A lone tryptophan, set in a helix and surrounded by aromatic and aliphatic side chains, marked the binding site on FKBP2, a mammalian peptidyl-prolyl cis-trans isomerase. The binder was a 114-residue nanobody. All structures and binding effects were computed in silico, and none was measured.

Target sequence: MRLSWFRVLTVLSICLSAVATATGAEGKRKLQIGVKKRVDHCPIKSRKGDVLHMHYTGKLEDGTEFDSSLPQNQPFVFSLGTGQVIKGWDQGLLGMCEGEKRKLVIPSELGYGERGAPPKIPGGATLVFEVELLKIERRTEL

Starting nanobody: QVQLQESGGGLVQAGGSLRLSCAASGSIPISASMGWYRQAPGKQREFVAISLLYFKYYAGSVKGRFTISRDNAKNTVYLQMNSLEPEDTAVYYCNVYTSSGEYWGQGTQVTVSA

This is the structural model for those sequences.
């Protein structure tokens, strides 16, 4: 019997190489979440419906950068958990504190799939994002 | 269901400019790839430009002459084509890629005369 582990980890930084799993038989690769910078005082954590302001850098597994918000110093703004972004972001950015940094390793099923986003993101690509949550906007009646 | 409608093609003399537009019906995620491909007679379809989040990438043959832009409020992607050359003659296709599928417009003809 084979168990697939899909968990959100908000503790401890995880190096990419430390979570590599050799599953040649049936396994789909899993979303991997590493905390690169913890925040001690975290009065609220991101949840579905929040509007997040983020910086990010996206790379392929070989380290090739395909996108970043940093060169323009313009935060990327989106609604979490609502399908505005790839599934790996909607899942991997839950429970995040303002000021927290994460590394996400996103399998293609939660990214751009078998088609990719040519020419920069090939089909089947695993994506590696480094992200920083700058601000959570939440409706007061929630 | 995304439906794409290109416009702005036509006949122009070498050195001229055209601006292509592609309006999408329905909601397009901000993370969706929106871009342009082209196909000259007797050739394979080739990449022209893509807009992905903050990233904009161009084929080498058009870099510096073409500019892609995107208006998410209007669900529209644009291609400003300057310094057009006869080799730019092709049918230009809008392309949108989402997690649910890949969508193509019907194409708009661009003809650059010498």
């Amino acid at each position: 019997m084979r168990l697939s582990w899909f968990r959100v980890l908000t503790v401890l930084s995880i190096c990419l190489s430390a979570v590599a799993t050799a599953t040649g038989a049936e396994g789909k690769r899993k979303l991997q979440i590493g905390v690169k910078k913890r925040v001690d005082h975290c009065p609220i954590k991101s949840r579905k419906g929040d509007v997040l302001h983020m910086h990010y850098t996206g790379k392929l597994e070989d380290g090739t950068e395909f996108d970043s918000s940093l060169p323009q110093n313009q935060p990327f703004v989106f609604s979490l958990g609502t399908g505005q972004v790839i599934k790996g972001w909607d899942q991997g950015l839950l429970g995040m504190c303002e000021g927290e940094k994460r590394k996400l390793v996103i399998p293609s099923e939660l990214g751009y799939g078998e088609r990719g986003a040519p020419p920069k993101i090939p089909g089947g690509a695993t994506l590696v994002f480094e992200v920083e949550l700058l601000k959570i906007e939440r409706r007061t009646e929630l | 269901q995304v439906q794409l409608q290109e416009s702005g093609g036509g006949l122009v003399q070498a050195g001229g400019s055209l601006r292509l537009s592609c309006a999408a019906s329905g909601s397009i995620p901000i993370s969706a790839s929106m871009g342009w491909y082209r196909q000259a007679p007797g050739k394979q379809r080739e990449f022209v430009a893509i807009s992905l989040l903050y990233f904009k990438y161009y084929a080498g043959s058009v870099k510096g002459r073409f500019t892609i832009s995107r208006d998410n409020a209007k669900n529209t992607v644009y291609l400003q084509m300057n310094s057009l050359e006869p080799e730019d003659t092709a049918v230009y296709y809008c392309n949108v890629y989402t997690s649910s599928g890949e969508y193509w417009g019907q194409g708009t003809q661009v003809t650059v005369s010498a």

Residues were numbered sequentially along each chain, without an antibody numbering scheme. In the starting model, binder CDR1 residues P29 to S31 lay along target Q84 to I86, near the tryptophan, W89. CDR2 met target Y56, F76, Y112 and the stretch from F66 to S69, while CDR3 reached target R115. Every swap was made in the binder, and each variant was compared with the reference, the best design up to that point.

## Variant 1: Y54A+Y97E

Binding was evaluated for Y54A+Y97E, which was predicted neither to help nor to hurt. In CDR2, Y54 had packed against target Y56, S69 and F76 and hydrogen-bonded to the backbone of Q74 and P75. Alanine lost these contacts, but its main chain bonded to target Y56 and D67. In CDR3, E97 replaced a glancing tyrosine contact with a salt bridge to target R115. The swaps may have offset each other, or both may have mattered little. Neither was kept.

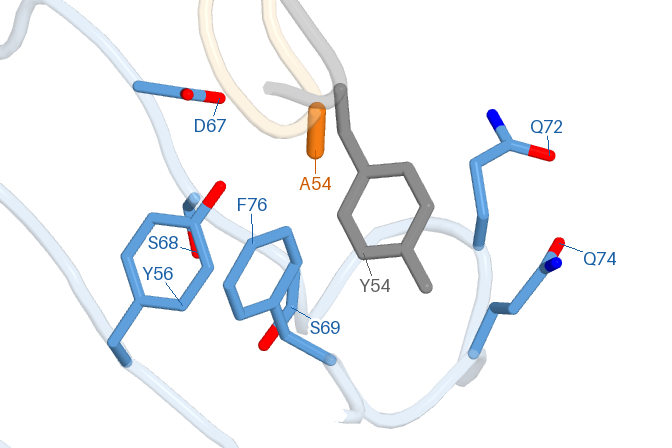
Y54A near target Y56, D67, S69 and F76, with the old side chain in gray, the new one in orange and target residues in blue. Throughout, dashed lines are the polar contacts of just the one model drawn; the text counts only contacts that most of the models share.

## Variant 2: I30P+L52F

Here I30P+L52F lowered predicted binding, and the model could not place the binder with confidence. I30 in CDR1 had rested on target F76 and shared a main-chain hydrogen bond with Q84, while L52 in CDR2 had rested on target Y112. Proline restricts the backbone and lacks an amide hydrogen, so it may have disturbed the CDR1 pairing, although the two effects could not be separated.

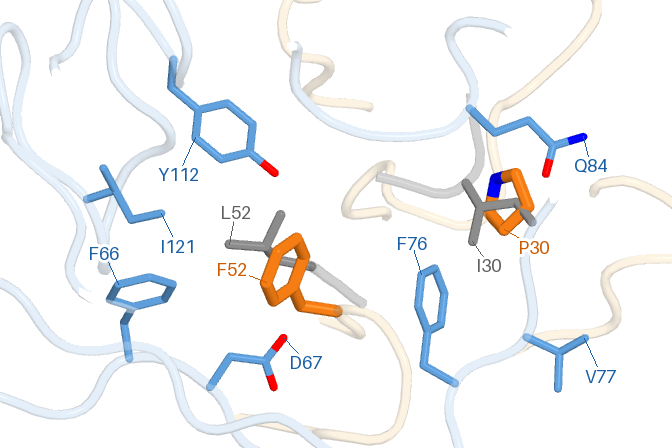
L52F and I30P with target F66, D67, F76, Q84 and Y112.

## Variant 3: Y54R+Y57I

Next to the reference, the Y54R+Y57I variant was predicted to bind worse. No reliable complex emerged. The swaps removed two CDR2 rings, one lying against target Y56 and F76 and the other against target P119. A long, charged arginine may have suited the first site poorly, but the isoleucine could equally have been responsible.

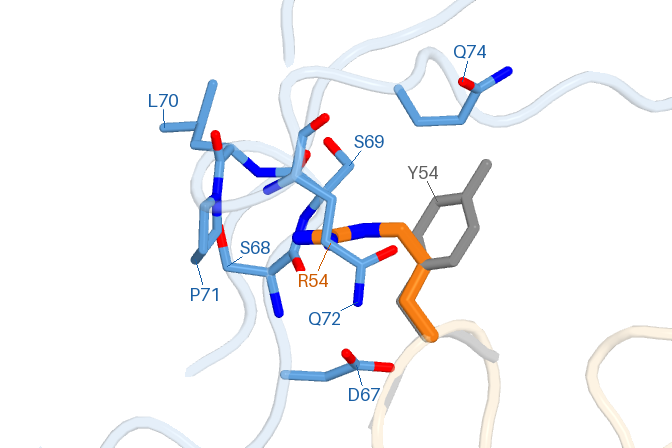
Y54R, overlaid on the reference pose, beside target D67, S69, Q72 and Q74.

## Variant 4: L52N

The model suggested that L52N left affinity lower than before, with the binding mode uncertain. Asparagine is close to leucine in size, but it put a polar amide where a hydrocarbon had met the ring of target Y112. This single swap implied that the position favored a nonpolar side chain.

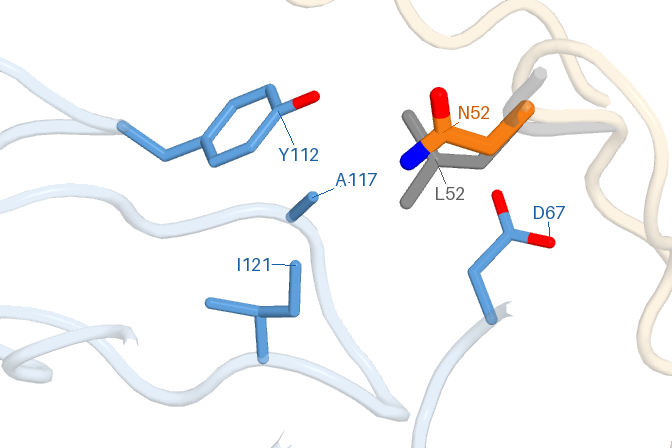
L52N, overlaid on the reference pose, among target D67, Y112, A117 and I121.

## Variant 5: I30Y

Carrying I30Y, the nanobody was predicted to bind no differently from the reference. Tyrosine preserved the packing on target F76 and the main-chain bond with Q84, and it also leaned on Q84. The site apparently had room for a ring without rewarding it, and I30 stayed.

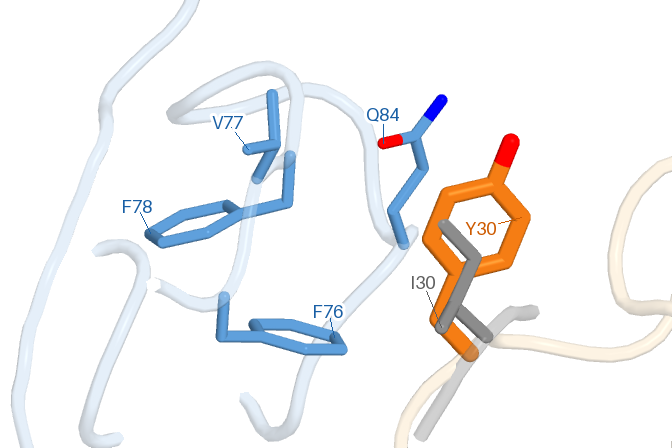
I30Y beside target F76, F78 and Q84.

## Variant 6: Y54Q

When binding was evaluated for Y54Q, the prediction showed neither gain nor loss. Glutamine gave up the ring's packing on target Y56 and F76, but still touched S69 and bonded to the backbone of Q74 and P75. Its main chain bonded to target Y56 and D67, and binder I30 picked up target F78. Polar contacts seemed able to stand in for the ring, but the swap was not adopted.

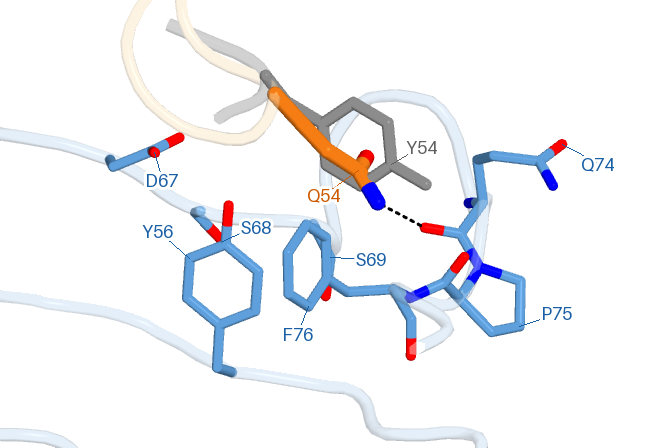
Y54Q with target Y56, D67, S69, Q74 and P75.

## Variant 7: S31F+Y57E

Here S31F+Y57E reduced modelled binding and left the pose unresolved. S31 in CDR1 had packed on target V85 and hydrogen-bonded with Q84, I86 and Y112. A rigid phenyl ring may have fitted that space badly. Alternatively, glutamate at 57 may have been a poor substitute for the ring that had covered target P119.

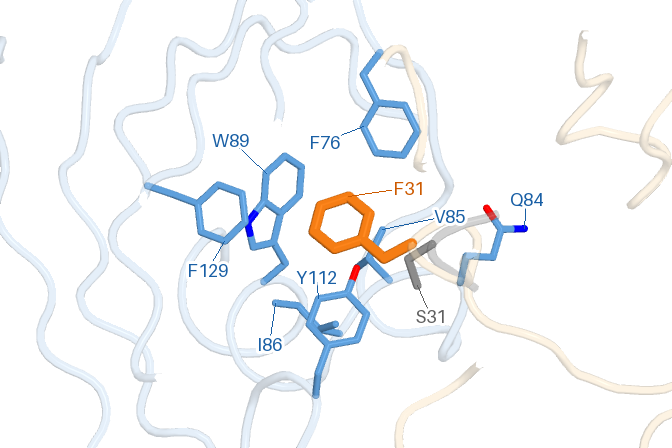
S31F among target F76, V85, I86, W89 and Y112.

## Variant 8: Y54D

Compared with the reference, the Y54D variant was expected to bind worse, and its placement was unreliable. Loss of the ring was an unlikely explanation, since glutamine had been tolerated. More plausibly, the negative charge was unwelcome near target D67 and the backbone carbonyls of Q74 and P75, to which aspartate could not donate a hydrogen bond.

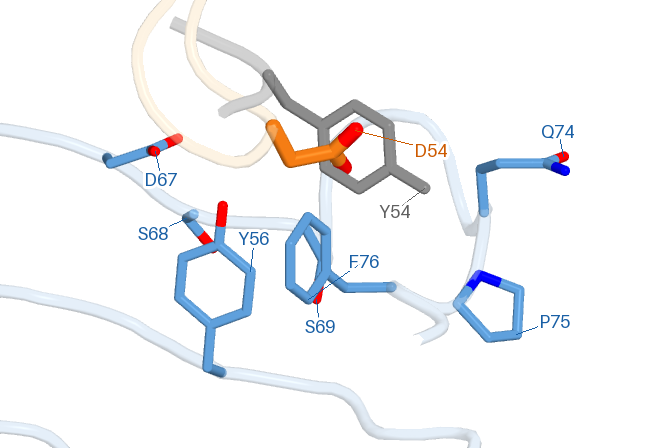
Y54D beside target Y56, D67, Q74 and P75.

## Variant 9: Y54N

The model suggested that Y54N left affinity where it was. Asparagine lacked the tyrosine's packing, but bonded to the backbone of target Q74 and, through its own main chain, to target Y56. Because it is nearly the same shape as aspartate, this result pointed to charge as the problem with Y54D. The reference kept Y54.

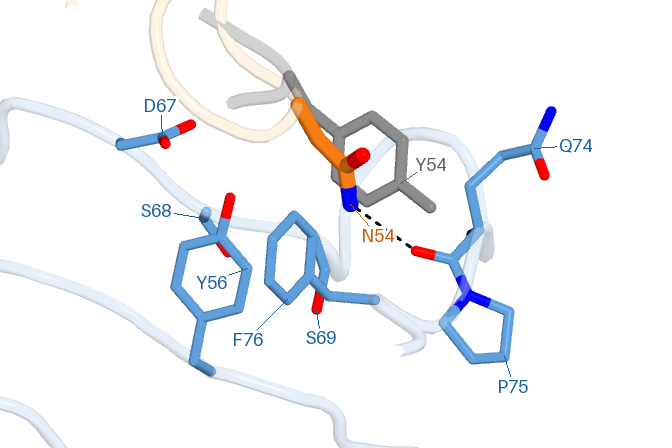
Y54N with target Y56, Q74, P75 and F76.

## Variant 10: I50H+L52E

With I50H+L52E, the nanobody was probably a weaker binder than the reference, as the model ranked it lower and found no convincing pose. I50 in CDR2 had only grazed target A117 to P119. Glutamate at 52 brought a charge to the contact with target Y112, close to acidic D67. That fitted the result for L52N, though the histidine may have contributed.

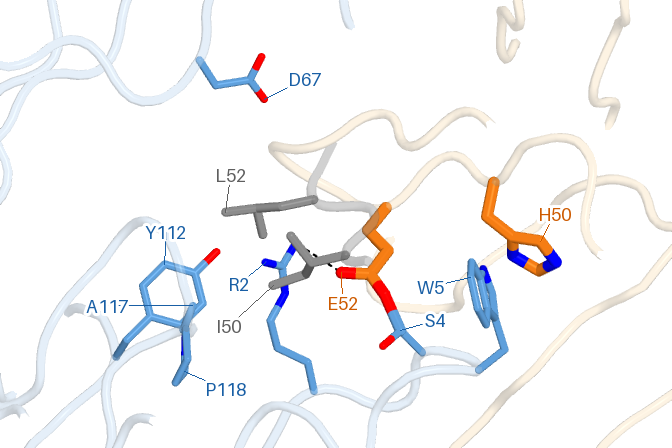
L52E and I50H with target D67, Y112, A117 and P118.

## Variant 11: P29L+L52P

Binding was evaluated for P29L+L52P, which hurt it in the prediction. The arrangement of the two chains became uncertain. P29 had packed on target Q84, and L52 on target Y112. Removing a proline from CDR1 and adding one to CDR2 could have reshaped either loop.

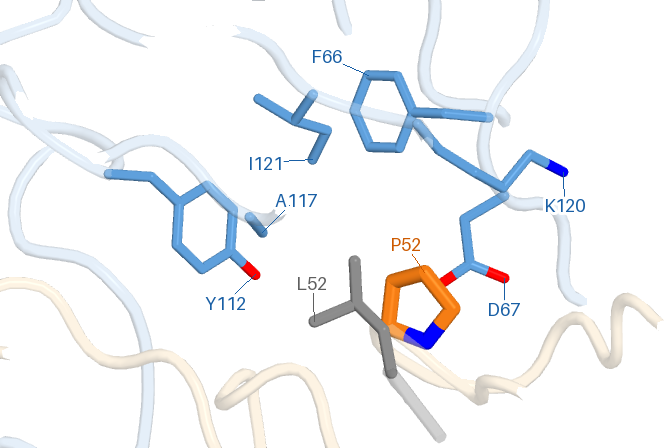
L52P near target F66, D67, Y112 and I121.

## Variant 12: L52G

Here L52G weakened predicted binding, and no well-defined complex was obtained. Glycine removed the side chain that had met target Y112 and probably loosened CDR2. Together with L52N, it suggested that position 52 needed nonpolar bulk.

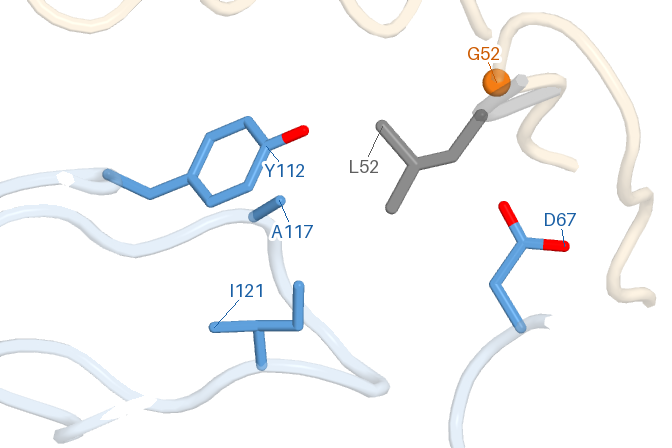
L52G, overlaid on the reference pose, with target D67, Y112, A117 and I121.

## Variant 13: L52F+E102G

Next to the reference, the L52F+E102G variant was predicted to bind far better. Where leucine had packed only on target Y112, phenylalanine lay against F66, D67, A117, K120 and I121. In CDR3, G102 gave up the salt bridge to target R115. Elsewhere, binder I30 reached target F78, binder Y54 reached target S68, and the main chain of binder L53 bonded to target D67, while binder Y57 left target P119.

The broader packing of F52 was a plausible source of the gain, but neither swap was tested alone. The contrast with I30P+L52F suggested that the proline had been harmful, that G102 was needed, or both. This variant became the reference.

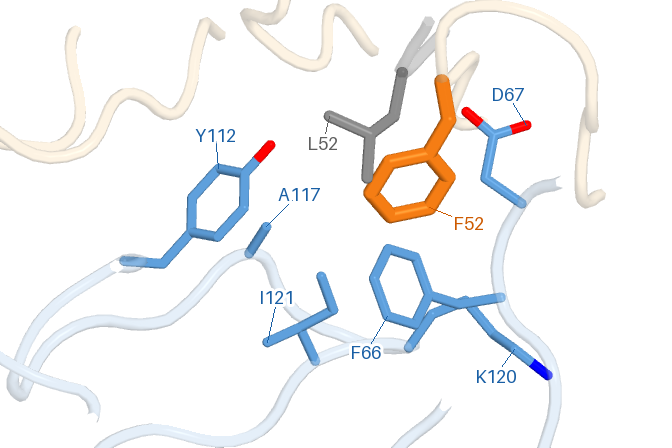
L52F among target F66, D67, A117, K120 and I121.

## Variant 14: I50F+Y57I

The model suggested that I50F+Y57I left affinity far lower than before, and it could not settle on a pose. In the reference, Y57 now packed on target F66 and K120 and hydrogen-bonded to the F66 backbone, a bond that an isoleucine side chain could not make. Phenylalanine at 50 may also have crowded target A117 to P119. Every variant that replaced Y57 had fared worse, though each carried a second swap.

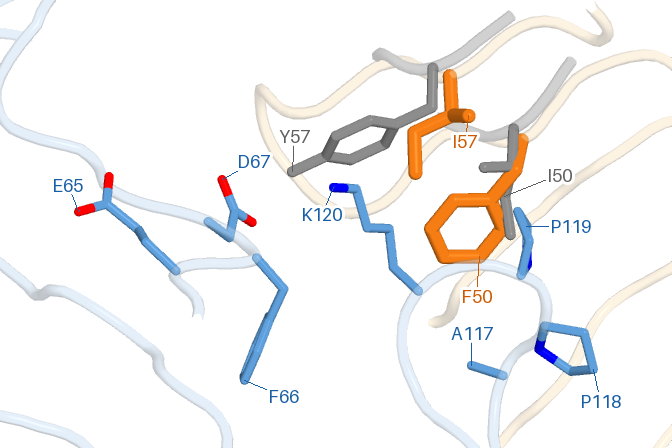
Y57I and I50F with target F66, A117, P118, P119 and K120.

## Variant 15: L53V

Carrying L53V, the nanobody was predicted to be a stronger binder than the reference. Like leucine, valine at this CDR2 position packed on target F76 and bonded through its main chain to D67, so the contacts did not explain the gain. The shorter, β-branched side chain may have steadied the loop. V53 was carried forward.

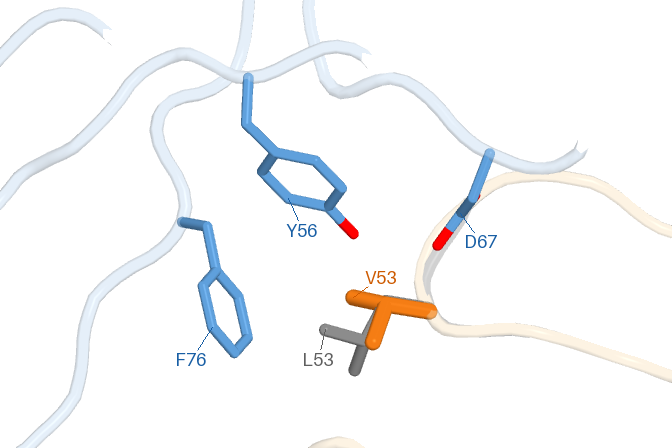
L53V beside target Y56, D67 and F76.

## Variant 16: I30L

Binding was evaluated for I30L, which made no clear difference to the prediction. Leucine reproduced the packing on target F76, F78 and Q84 and the main-chain bond with Q84, although the side chain of binder S31 lost its bond to the Q84 backbone. As with I30Y, the position seemed tolerant of other large hydrophobic residues. I30 was retained.

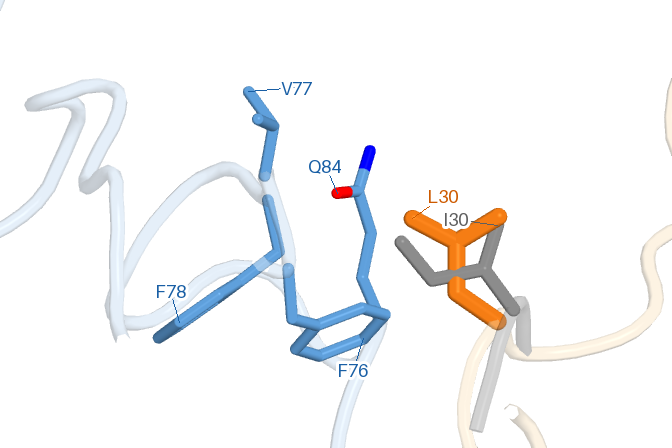
I30L with target F76, F78 and Q84.

## Variant 17: S31M

Here S31M raised predicted binding. Serine had packed only on target V85, whereas methionine extended to F76, V85, I86 and W89. The serine hydroxyl's bond was lost, but the main-chain bonds with target Q84 and Y112 survived. In CDR3, Y97 gained packing on target G116 and S99 engaged target K87, while binder F55 lost touch with target E65.

A flexible, nonpolar chain probably filled a hydrophobic pocket that serine had left largely empty. It may have adapted where the ring in S31F+Y57E could not, although that comparison was confounded by Y57E and a different reference. M31 was carried forward.

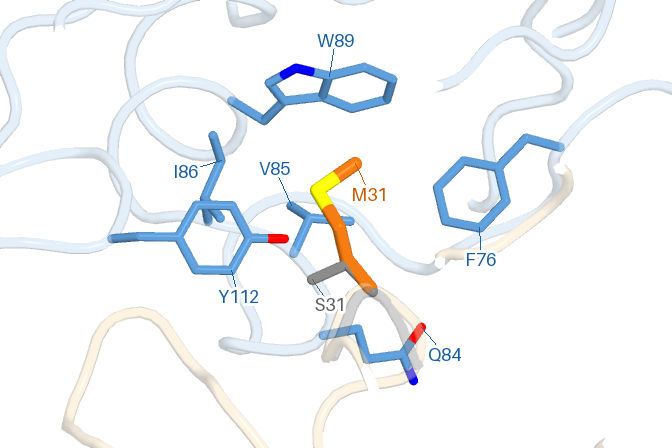
S31M among target F76, V85, I86 and W89.

## Variant 18: F55V+S99A

Relative to the reference, the F55V+S99A variant was predicted to bind worse. F55 in CDR2 had spread across target F66, D67, S68 and P71, whereas valine kept only the packing and main-chain bond with D67. In CDR3, alanine touched target I86 but lost the serine's packing on K87 and its hydrogen bonds to the backbone of K87 and G111. Either loss could have accounted for the decline, and neither swap was kept.

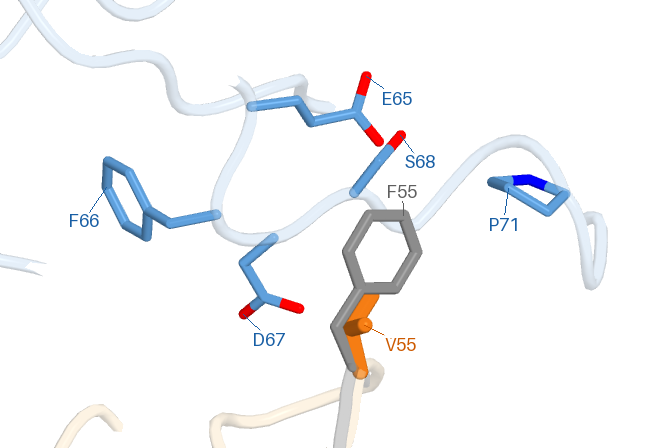
F55V beside target F66, D67, S68 and P71.

## Final design and target preferences

The best design was variant 17, which carried S31M+L52F+L53V+E102G. It was predicted to bind far better than the starting nanobody, with a confidently modelled interface.

Final nanobody: QVQLQESGGGLVQAGGSLRLSCAASGSIPIMASMGWYRQAPGKQREFVAISFVYFKYYAGSVKGRFTISRDNAKNTVYLQMNSLEPEDTAVYYCNVYTSSGGYWGQGTQVTVSA

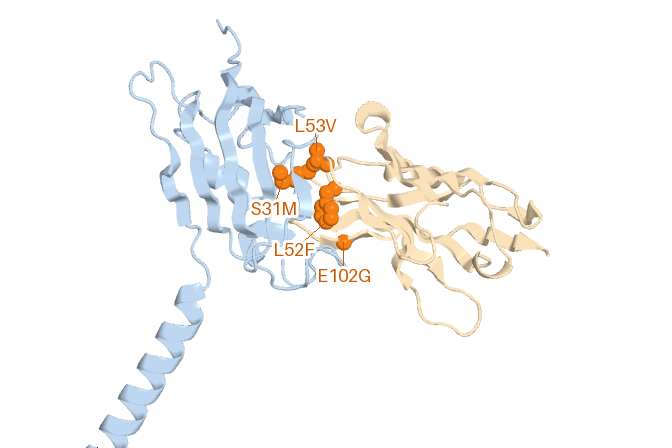
The whole final complex, with the target in pale blue, the binder in pale orange and side chains that differ from the start as orange spheres.

The predictions favored an interface carried by nonpolar side chains in CDR1 and CDR2, held by main-chain hydrogen bonds to target D67, Q84 and Y112. Binder position 31 did best with a flexible methionine reaching target W89, and position 53 with a compact valine on target F76. Position 52 called for hydrophobic bulk, and did best as phenylalanine between target F66 and I121, in combination with G102. The salt bridge from binder E102 to target R115 was dispensable in that setting.

Binder position 30 accepted isoleucine, leucine or tyrosine, and position 54 accepted tyrosine or a neutral amide. On the weaker evidence of paired swaps, the predictions also favored keeping the rings of binder F55 and Y57 against target F66 and its neighbors, and the hydroxyl of binder S99 near target K87. They argued most directly against a polar residue or glycine at 52 and a negative charge at 54, and more tentatively against new prolines at 30 or 52, rings at 31 or 50, and arginine at 54.